A glutamate sits on a strand amid the largely nonpolar side chains that form this binding site on methylenetetrahydrofolate reductase, an enzyme of folate metabolism. The binder is a helical miniprotein of 78 residues. Every structure and outcome described here is computed, and none is measured.

Target sequence: MSTEAVARIRLEVFPSADLLTQLPAAFDITGSVSVTCLPHHGPARTVAASVNLASLGYHTVPHLAARSITGEAELHSLLLQLQEAGVSELFLVAGDRRTPAGPYSWSGELLEAVNAYSPDFSIGIAGYPEGHPQLSREQLSSSLLTKAPLASSVVTQMCFSAEAITRYLRSIREAGIELPVWVGVPGPVSIRKLVSLGARLGVGRSLKLARGTGMAGALWRGDDFLSYDSGRLIREVHQELAGDPLFAGFHVYTFNDLGRMRGLLDDLRTLQPTAALAPGSTSIPLFPAKI

Starting binder: MEFDEYLKPNQREYLIKFLDALEKYFKGIGNKKALKLVKLLKENGDFSEEKFIEVLKNEENRDLFIYMIYEAMGEKII

The glutamate, target E12, forms a hydrogen bond with Y70 on the binder's fourth helix. That helix also lies against target F160, L194, Y228 and F255, while the first helix covers target V195, V203 and M215.

Step 1 makes two mutations in the fourth helix, I69→V and G74→M. I69 rests on target L194 and V195, and G74 only grazes target P39 and D96. The variant is predicted to bind better and becomes the current lead. V69 keeps target L194, and M74 reaches target F14, T36 and L38. Methionine plausibly fills space that glycine leaves empty, although the two mutations cannot be credited separately.

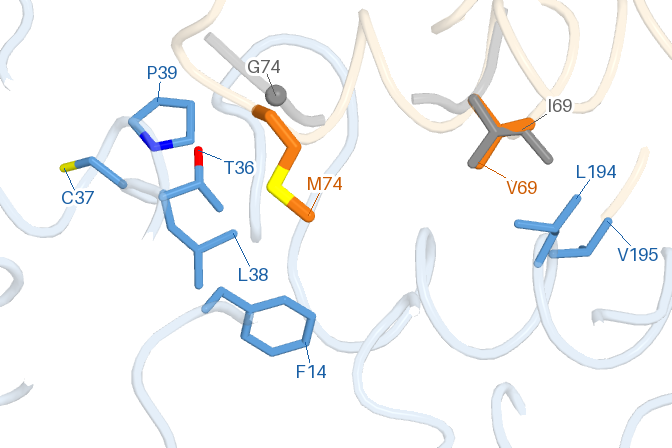
G74→M and I69→V, with old side chains in gray, new ones in orange, and target residues including F14, L38 and L194 in blue. These views use one predicted model apiece and draw its polar contacts as dashes; the description keeps to bonds found in a majority of the models.

Step 2 introduces E75→M and K76→Y near the binder's C-terminus. E75 pairs with target R205 and hydrogen-bonds to S68, but lies near the negative D96; K76 pairs with target E12 and hydrogen-bonds to H63. Predicted binding is about the same, so the lead stands. M75 contacts target P39, D96 and G204, and Y76 hydrogen-bonds to target H63 and the C37 backbone. These gains may offset the lost salt bridges.

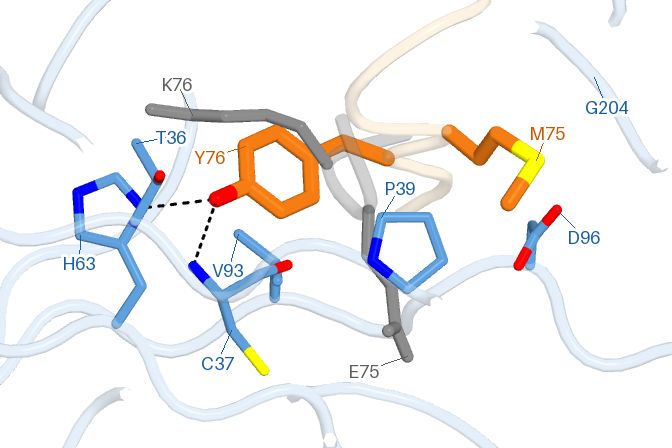
E75→M and K76→Y beside target C37, P39, H63 and D96.

Step 3 combines F52→I and K57→Y in the third helix with M74→F. F52 touches target I191 and W220, K57 skims target L226, and M74 sits against target F14, T36 and L38. The calculation disfavors this set. Y57 meets target F225 and L226 and F74 adds target F255, but I52 loses target I191, and several first-helix contacts disappear. The losses may outweigh the added aromatic packing.

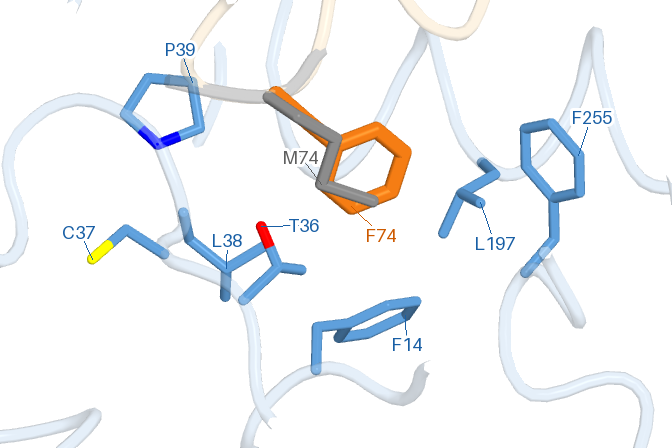
M74→F among target F14, T36, L38 and F255.

Step 4 brings K57→R, R62→M and I78→F. K57 has little contact, R62 lies on target Y228, and the backbone of the terminal I78 hydrogen-bonds to target A94 and Y128. Together the mutations are predicted to stabilize the complex, and all are carried forward. The binder shifts, placing R57 on target F225, M62 on target I191 and Y228, and F78 on target L207. Methionine may suit its nonpolar neighbors better than arginine does, though its contribution is not isolated.

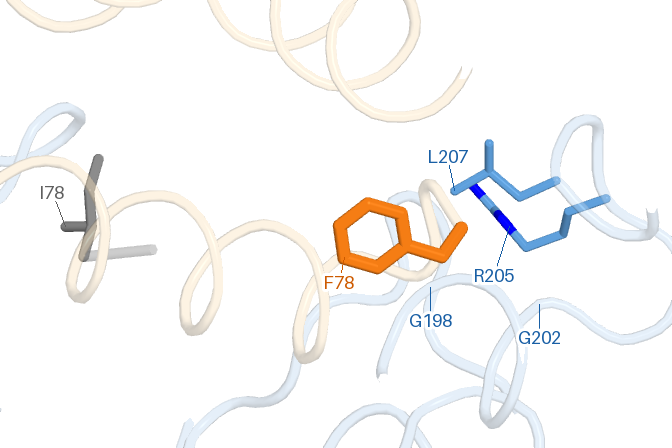
I78→F, with the two binders overlaid, near target G198, R205 and L207.

Step 5 tests L7→F, E59→V and M62→T. In the current lead, L7 touches target W220, E59 forms a salt bridge with target R232, and M62 spans target I191 and Y228. The variant is expected to be a far weaker binder. It has no reliable placement from which to read contacts. Losing the charge pair could contribute, as could putting β-branched residues, which form helices less readily, into the fourth helix.

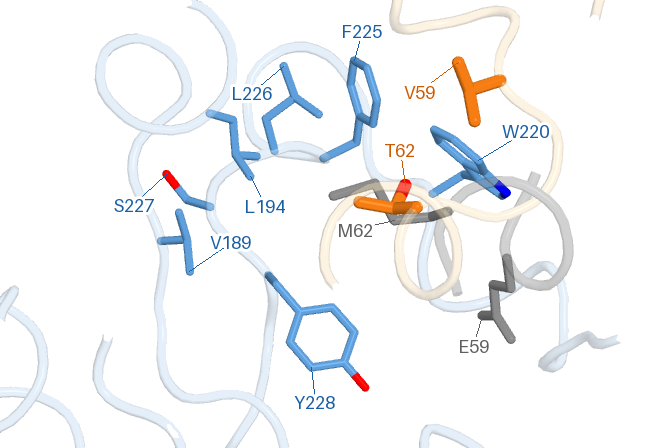
M62→T and E59→V with target W220, L226 and Y228.

In step 6 the mutations are F18→S, I66→F and M74→F. F18 covers target V195, G198 and L207, I66 nestles among target F160, Y228 and F255, and M74 now only brushes the region around target L38. Binding is predicted to be much worse, and the binder's position becomes uncertain. Serine gives up a broad nonpolar surface and either new ring might crowd its site, but these explanations remain conjecture.

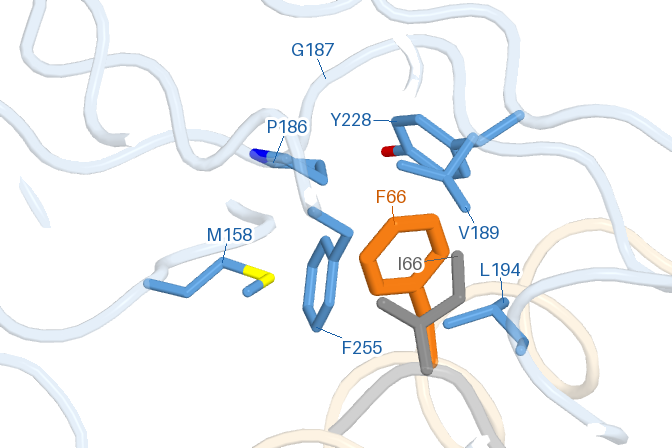
I66→F surrounded by target M158, P186, Y228 and F255.

Step 7 applies E5→Q, D63→W and F78→W, at positions that contact target A218, F160 and L207, respectively. The calculation shows no clear preference, and the lead is retained. In a shifted pose, Q5 has no stable partner, W63 adds target Y228, and W78 moves to target Y128 and H132. Binder Y14 and F18 leave target L207, so the larger rings appear to redistribute contact without net benefit.

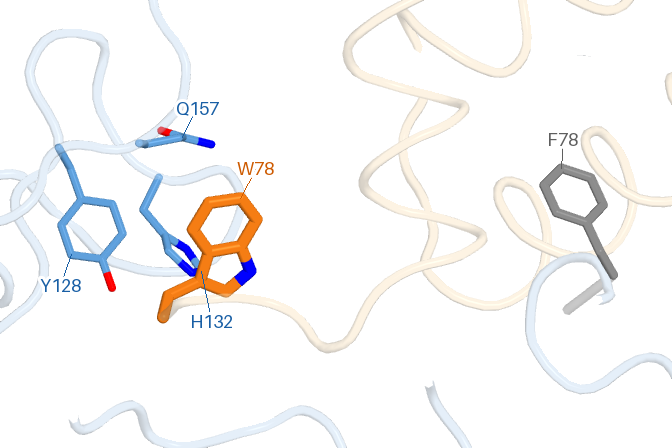
F78→W, with the two binders overlaid, near target Y128, H132 and Q157.

Step 8 consists of E5→N, E59→A and F78→V. E5 rests on target A218, E59 pairs with target R232, and F78 lies against target L207. These mutations are predicted to destabilize the complex severely, leaving no dependable model of the interface. As in step 5, the charge at binder position 59 is removed, which suggests a shared cause, although the smaller terminal residue may also matter.

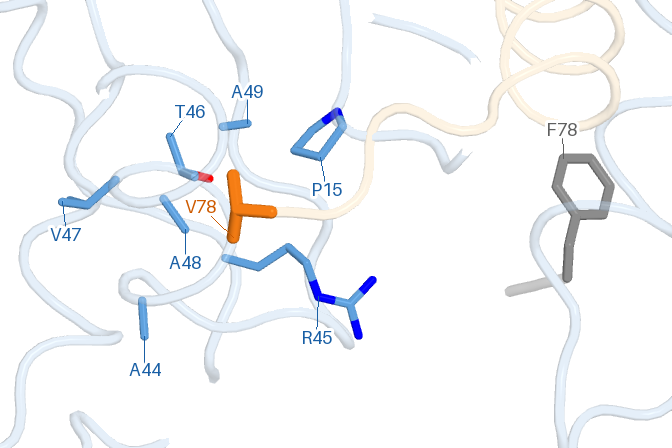
F78→V in an overlay with target P15 and A44 through A49.

Step 9 introduces L15→F, F52→I and K76→W. L15 touches target V195, F52 touches target I191, and K76 lies along target P39 and H40. Expected binding is essentially unchanged, and none is kept. As the binder shifts, F15 adds target G198, I52 switches to target W220, and W76 hydrogen-bonds to target H40. Binder L7 and Y14 give up contacts, which may cancel the gains.

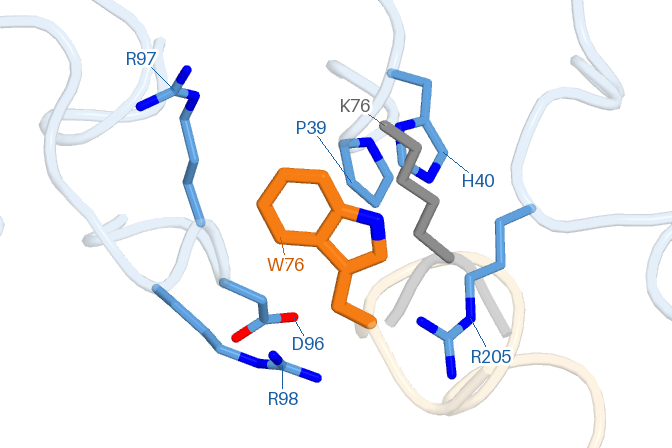
K76→W next to target P39, H40 and D96.

Step 10 pairs Y14→E with Y67→Q. Binder Y14 hydrogen-bonds to the backbone of target V195 and A199 and also contacts L207 and M215; Y67 leans on target F160. The pair is predicted to bind worse. The pose moves, and Q67 still reaches target F160, but E14 retains only target L207. A short, charged side chain probably cannot reproduce tyrosine's mix of nonpolar packing and hydrogen-bond donation, though Q67 may share responsibility.

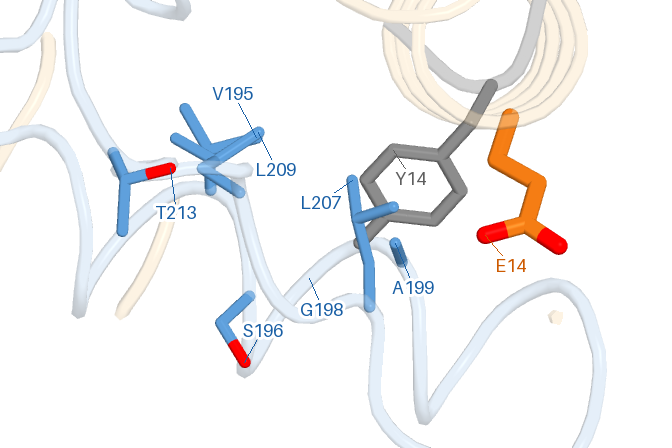
Y14→E facing target V195, A199 and L207.

Step 11 makes M73→Y and K76→G. M73 contacts target F14, L38 and L201, and K76 contacts target P39 and H40. This variant is favored by the calculation and becomes the current lead. Y73 fits against target F14, L38 and L197, while G76 makes only glancing contact. The binder resettles with F78 on target L197, G198 and L201. The tyrosine ring may fill its site better, or glycine may free the tail to turn; the step does not distinguish these possibilities.

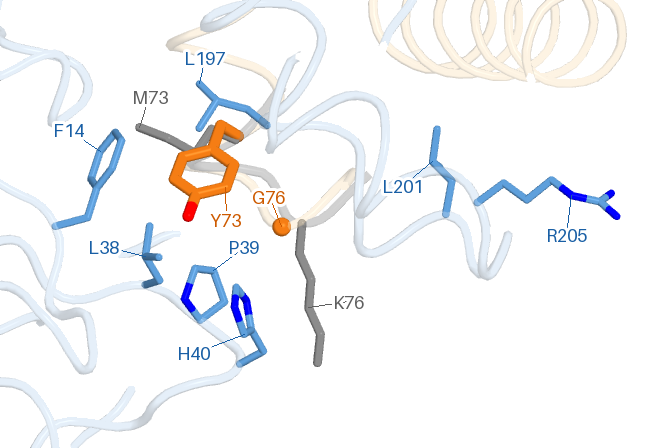
M73→Y and K76→G with target F14, L38, P39 and L197.

Step 12 tests D4→Y and F78→L. D4 has no persistent partner, whereas F78 occupies the target patch just described. Predicted stability stays level, so the lead is unchanged. Y4 likewise finds no lasting contact, and L78 keeps target G198 and L201. A smaller nonpolar residue appears able to do much of the ring's work here.

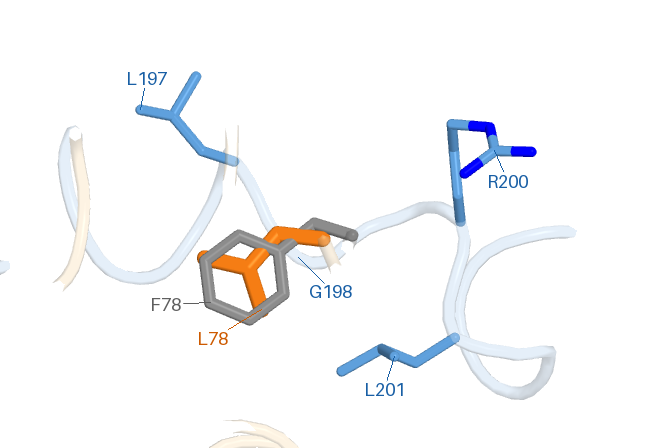
F78→L against target L197, G198, R200 and L201.

Step 13 combines N10→G with I53→N. N10 makes no consistent contact, and I53 touches target A218, L219 and L226. The variant is expected to be neither stronger nor weaker as a binder and is set aside. G10 grazes target M215, and N53 lies on target F225 and L226. Binder Q11 and Y14 take up target L219, perhaps compensating for the isoleucine.

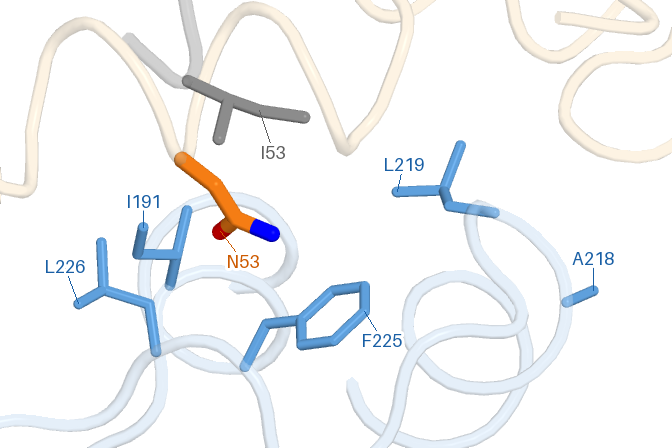
I53→N near target A218, L219, F225 and L226.

Step 14 alters the fourth helix with E59→Y, F65→L and Y67→H. E59 pairs with target R232, F65 rests on target L194, and Y67 on target F160. The calculation strongly disfavors the result. Y59 scarcely reaches target R232 and L65 loses steady contact, while H67 stays on target F160. The missing salt bridge fits steps 5 and 8, but lost packing at binder position 65 is also a plausible cost.

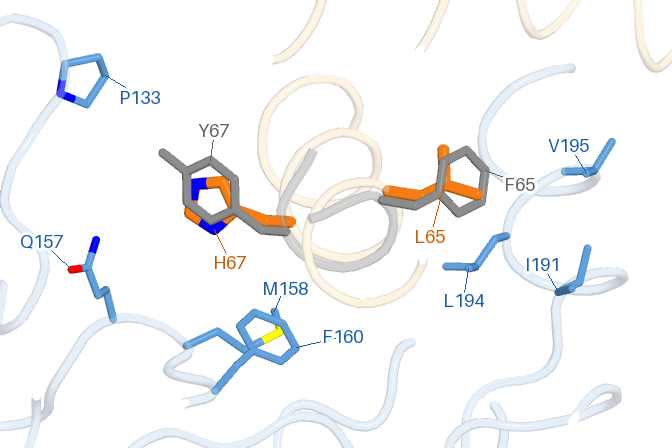
Y67→H and F65→L alongside target F160, I191 and L194.

Step 15 introduces L56→R and E59→D. L56 contacts target I191, and E59 is the partner of target R232. The variant is predicted to bind far worse, with no trustworthy bound arrangement. Retaining a negative charge is therefore not enough in this combination. Aspartate may be too short to reach its partner, or arginine may be poorly accommodated against the nonpolar target I191.

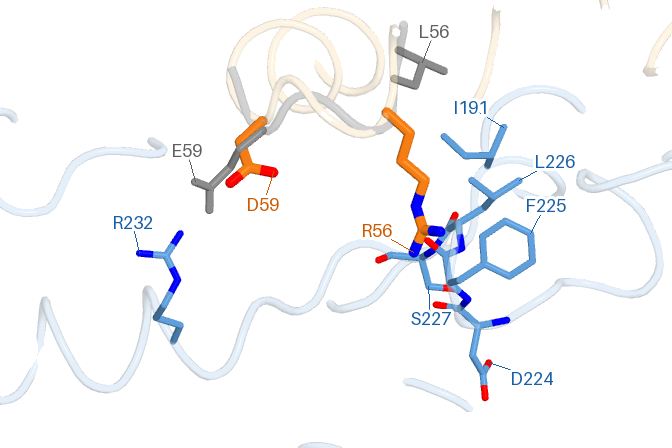
L56→R and E59→D in an overlay with target I191, L226 and R232.

Step 16 applies K17→L, I66→L and E75→N. K17 hydrogen-bonds to the backbone of target L201 and touches V203. I66 sits among target M158, F160, V189, Y228 and F255, and E75 lies close to the like charge of target D96. A weaker binder is expected from this set. In the shifted complex, L17 meets target S206, and L66 trades target M158 and V189 for P186 and L194. N75 stays on target D96 without the repulsion, but the lost hydrogen bond and altered pocket fit may cost more.

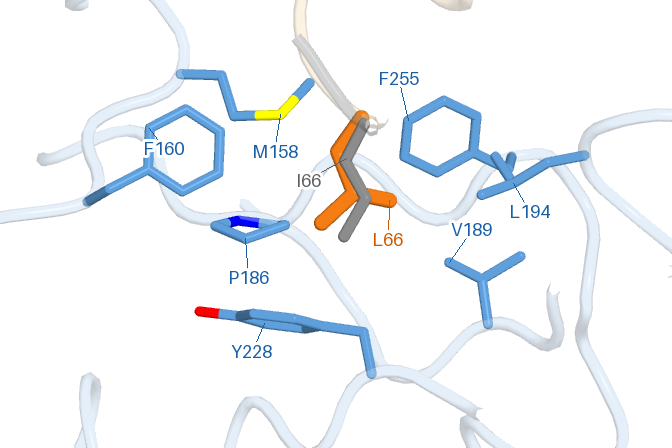
I66→L among target M158, F160, P186, V189 and L194.

Step 17 pairs Q11→E with I66→F. Q11 hydrogen-bonds to the backbone of target G214 and A216 and touches M215 and W220, while I66 fills the pocket around target F160 and Y228. The pair is predicted to destabilize the complex greatly, and no new contacts can be assigned with confidence. Glutamate lacks glutamine's hydrogen-bond donor, and phenylalanine may be too bulky for the pocket, consistent with step 6.

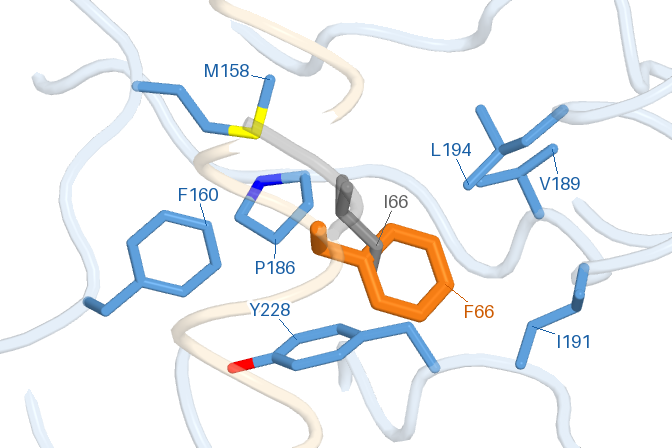
I66→F with target M158, F160, V189 and Y228.

The best design overall is the lead from step 11, which carries K57→R, R62→M, I69→V, M73→Y, G74→M, K76→G and I78→F. It is predicted to bind far better than the starting binder, and its interface is modelled with confidence.

Final binder: MEFDEYLKPNQREYLIKFLDALEKYFKGIGNKKALKLVKLLKENGDFSEEKFIEVLRNEENMDLFIYMVYEAYMEGIF

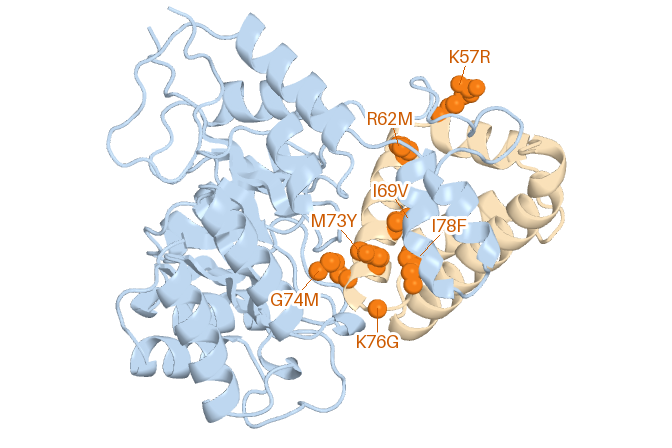
The whole final complex, with the target in pale blue, the binder in pale orange, and side chains that differ from the start as orange spheres.

The predictions favor a binder whose fourth helix presents a mostly nonpolar face with well-placed polar anchors. I66 fills the pocket lined by target M158, F160, V189, Y228 and F255, Y70 hydrogen-bonds to target E12, and E59 pairs with target R232. Nonpolar F52, L56, M62, F65 and V69 cover target I191 and L194, while aromatic Y73 and flexible M74 meet the patch around target L38. The first helix supplies Q11, Y14 and K17 for hydrogen bonds to the target backbone, and F18 joins the terminal F78 in nonpolar packing on target G198 and L201.

Binder positions 4, 10, 53 and 76 appear tolerant, and position 78 accepts leucine or tryptophan with little predicted change. The calculations disfavor every variant that replaces E59 or I66, even with the closely related aspartate or leucine, and both that put phenylalanine at 74. They also argue against removing the rings at binder positions 14, 18 and 65, or adding charge at 11 and 56. Because each of these mutations comes with others, the recurring patterns at 59 and 66 are the best supported.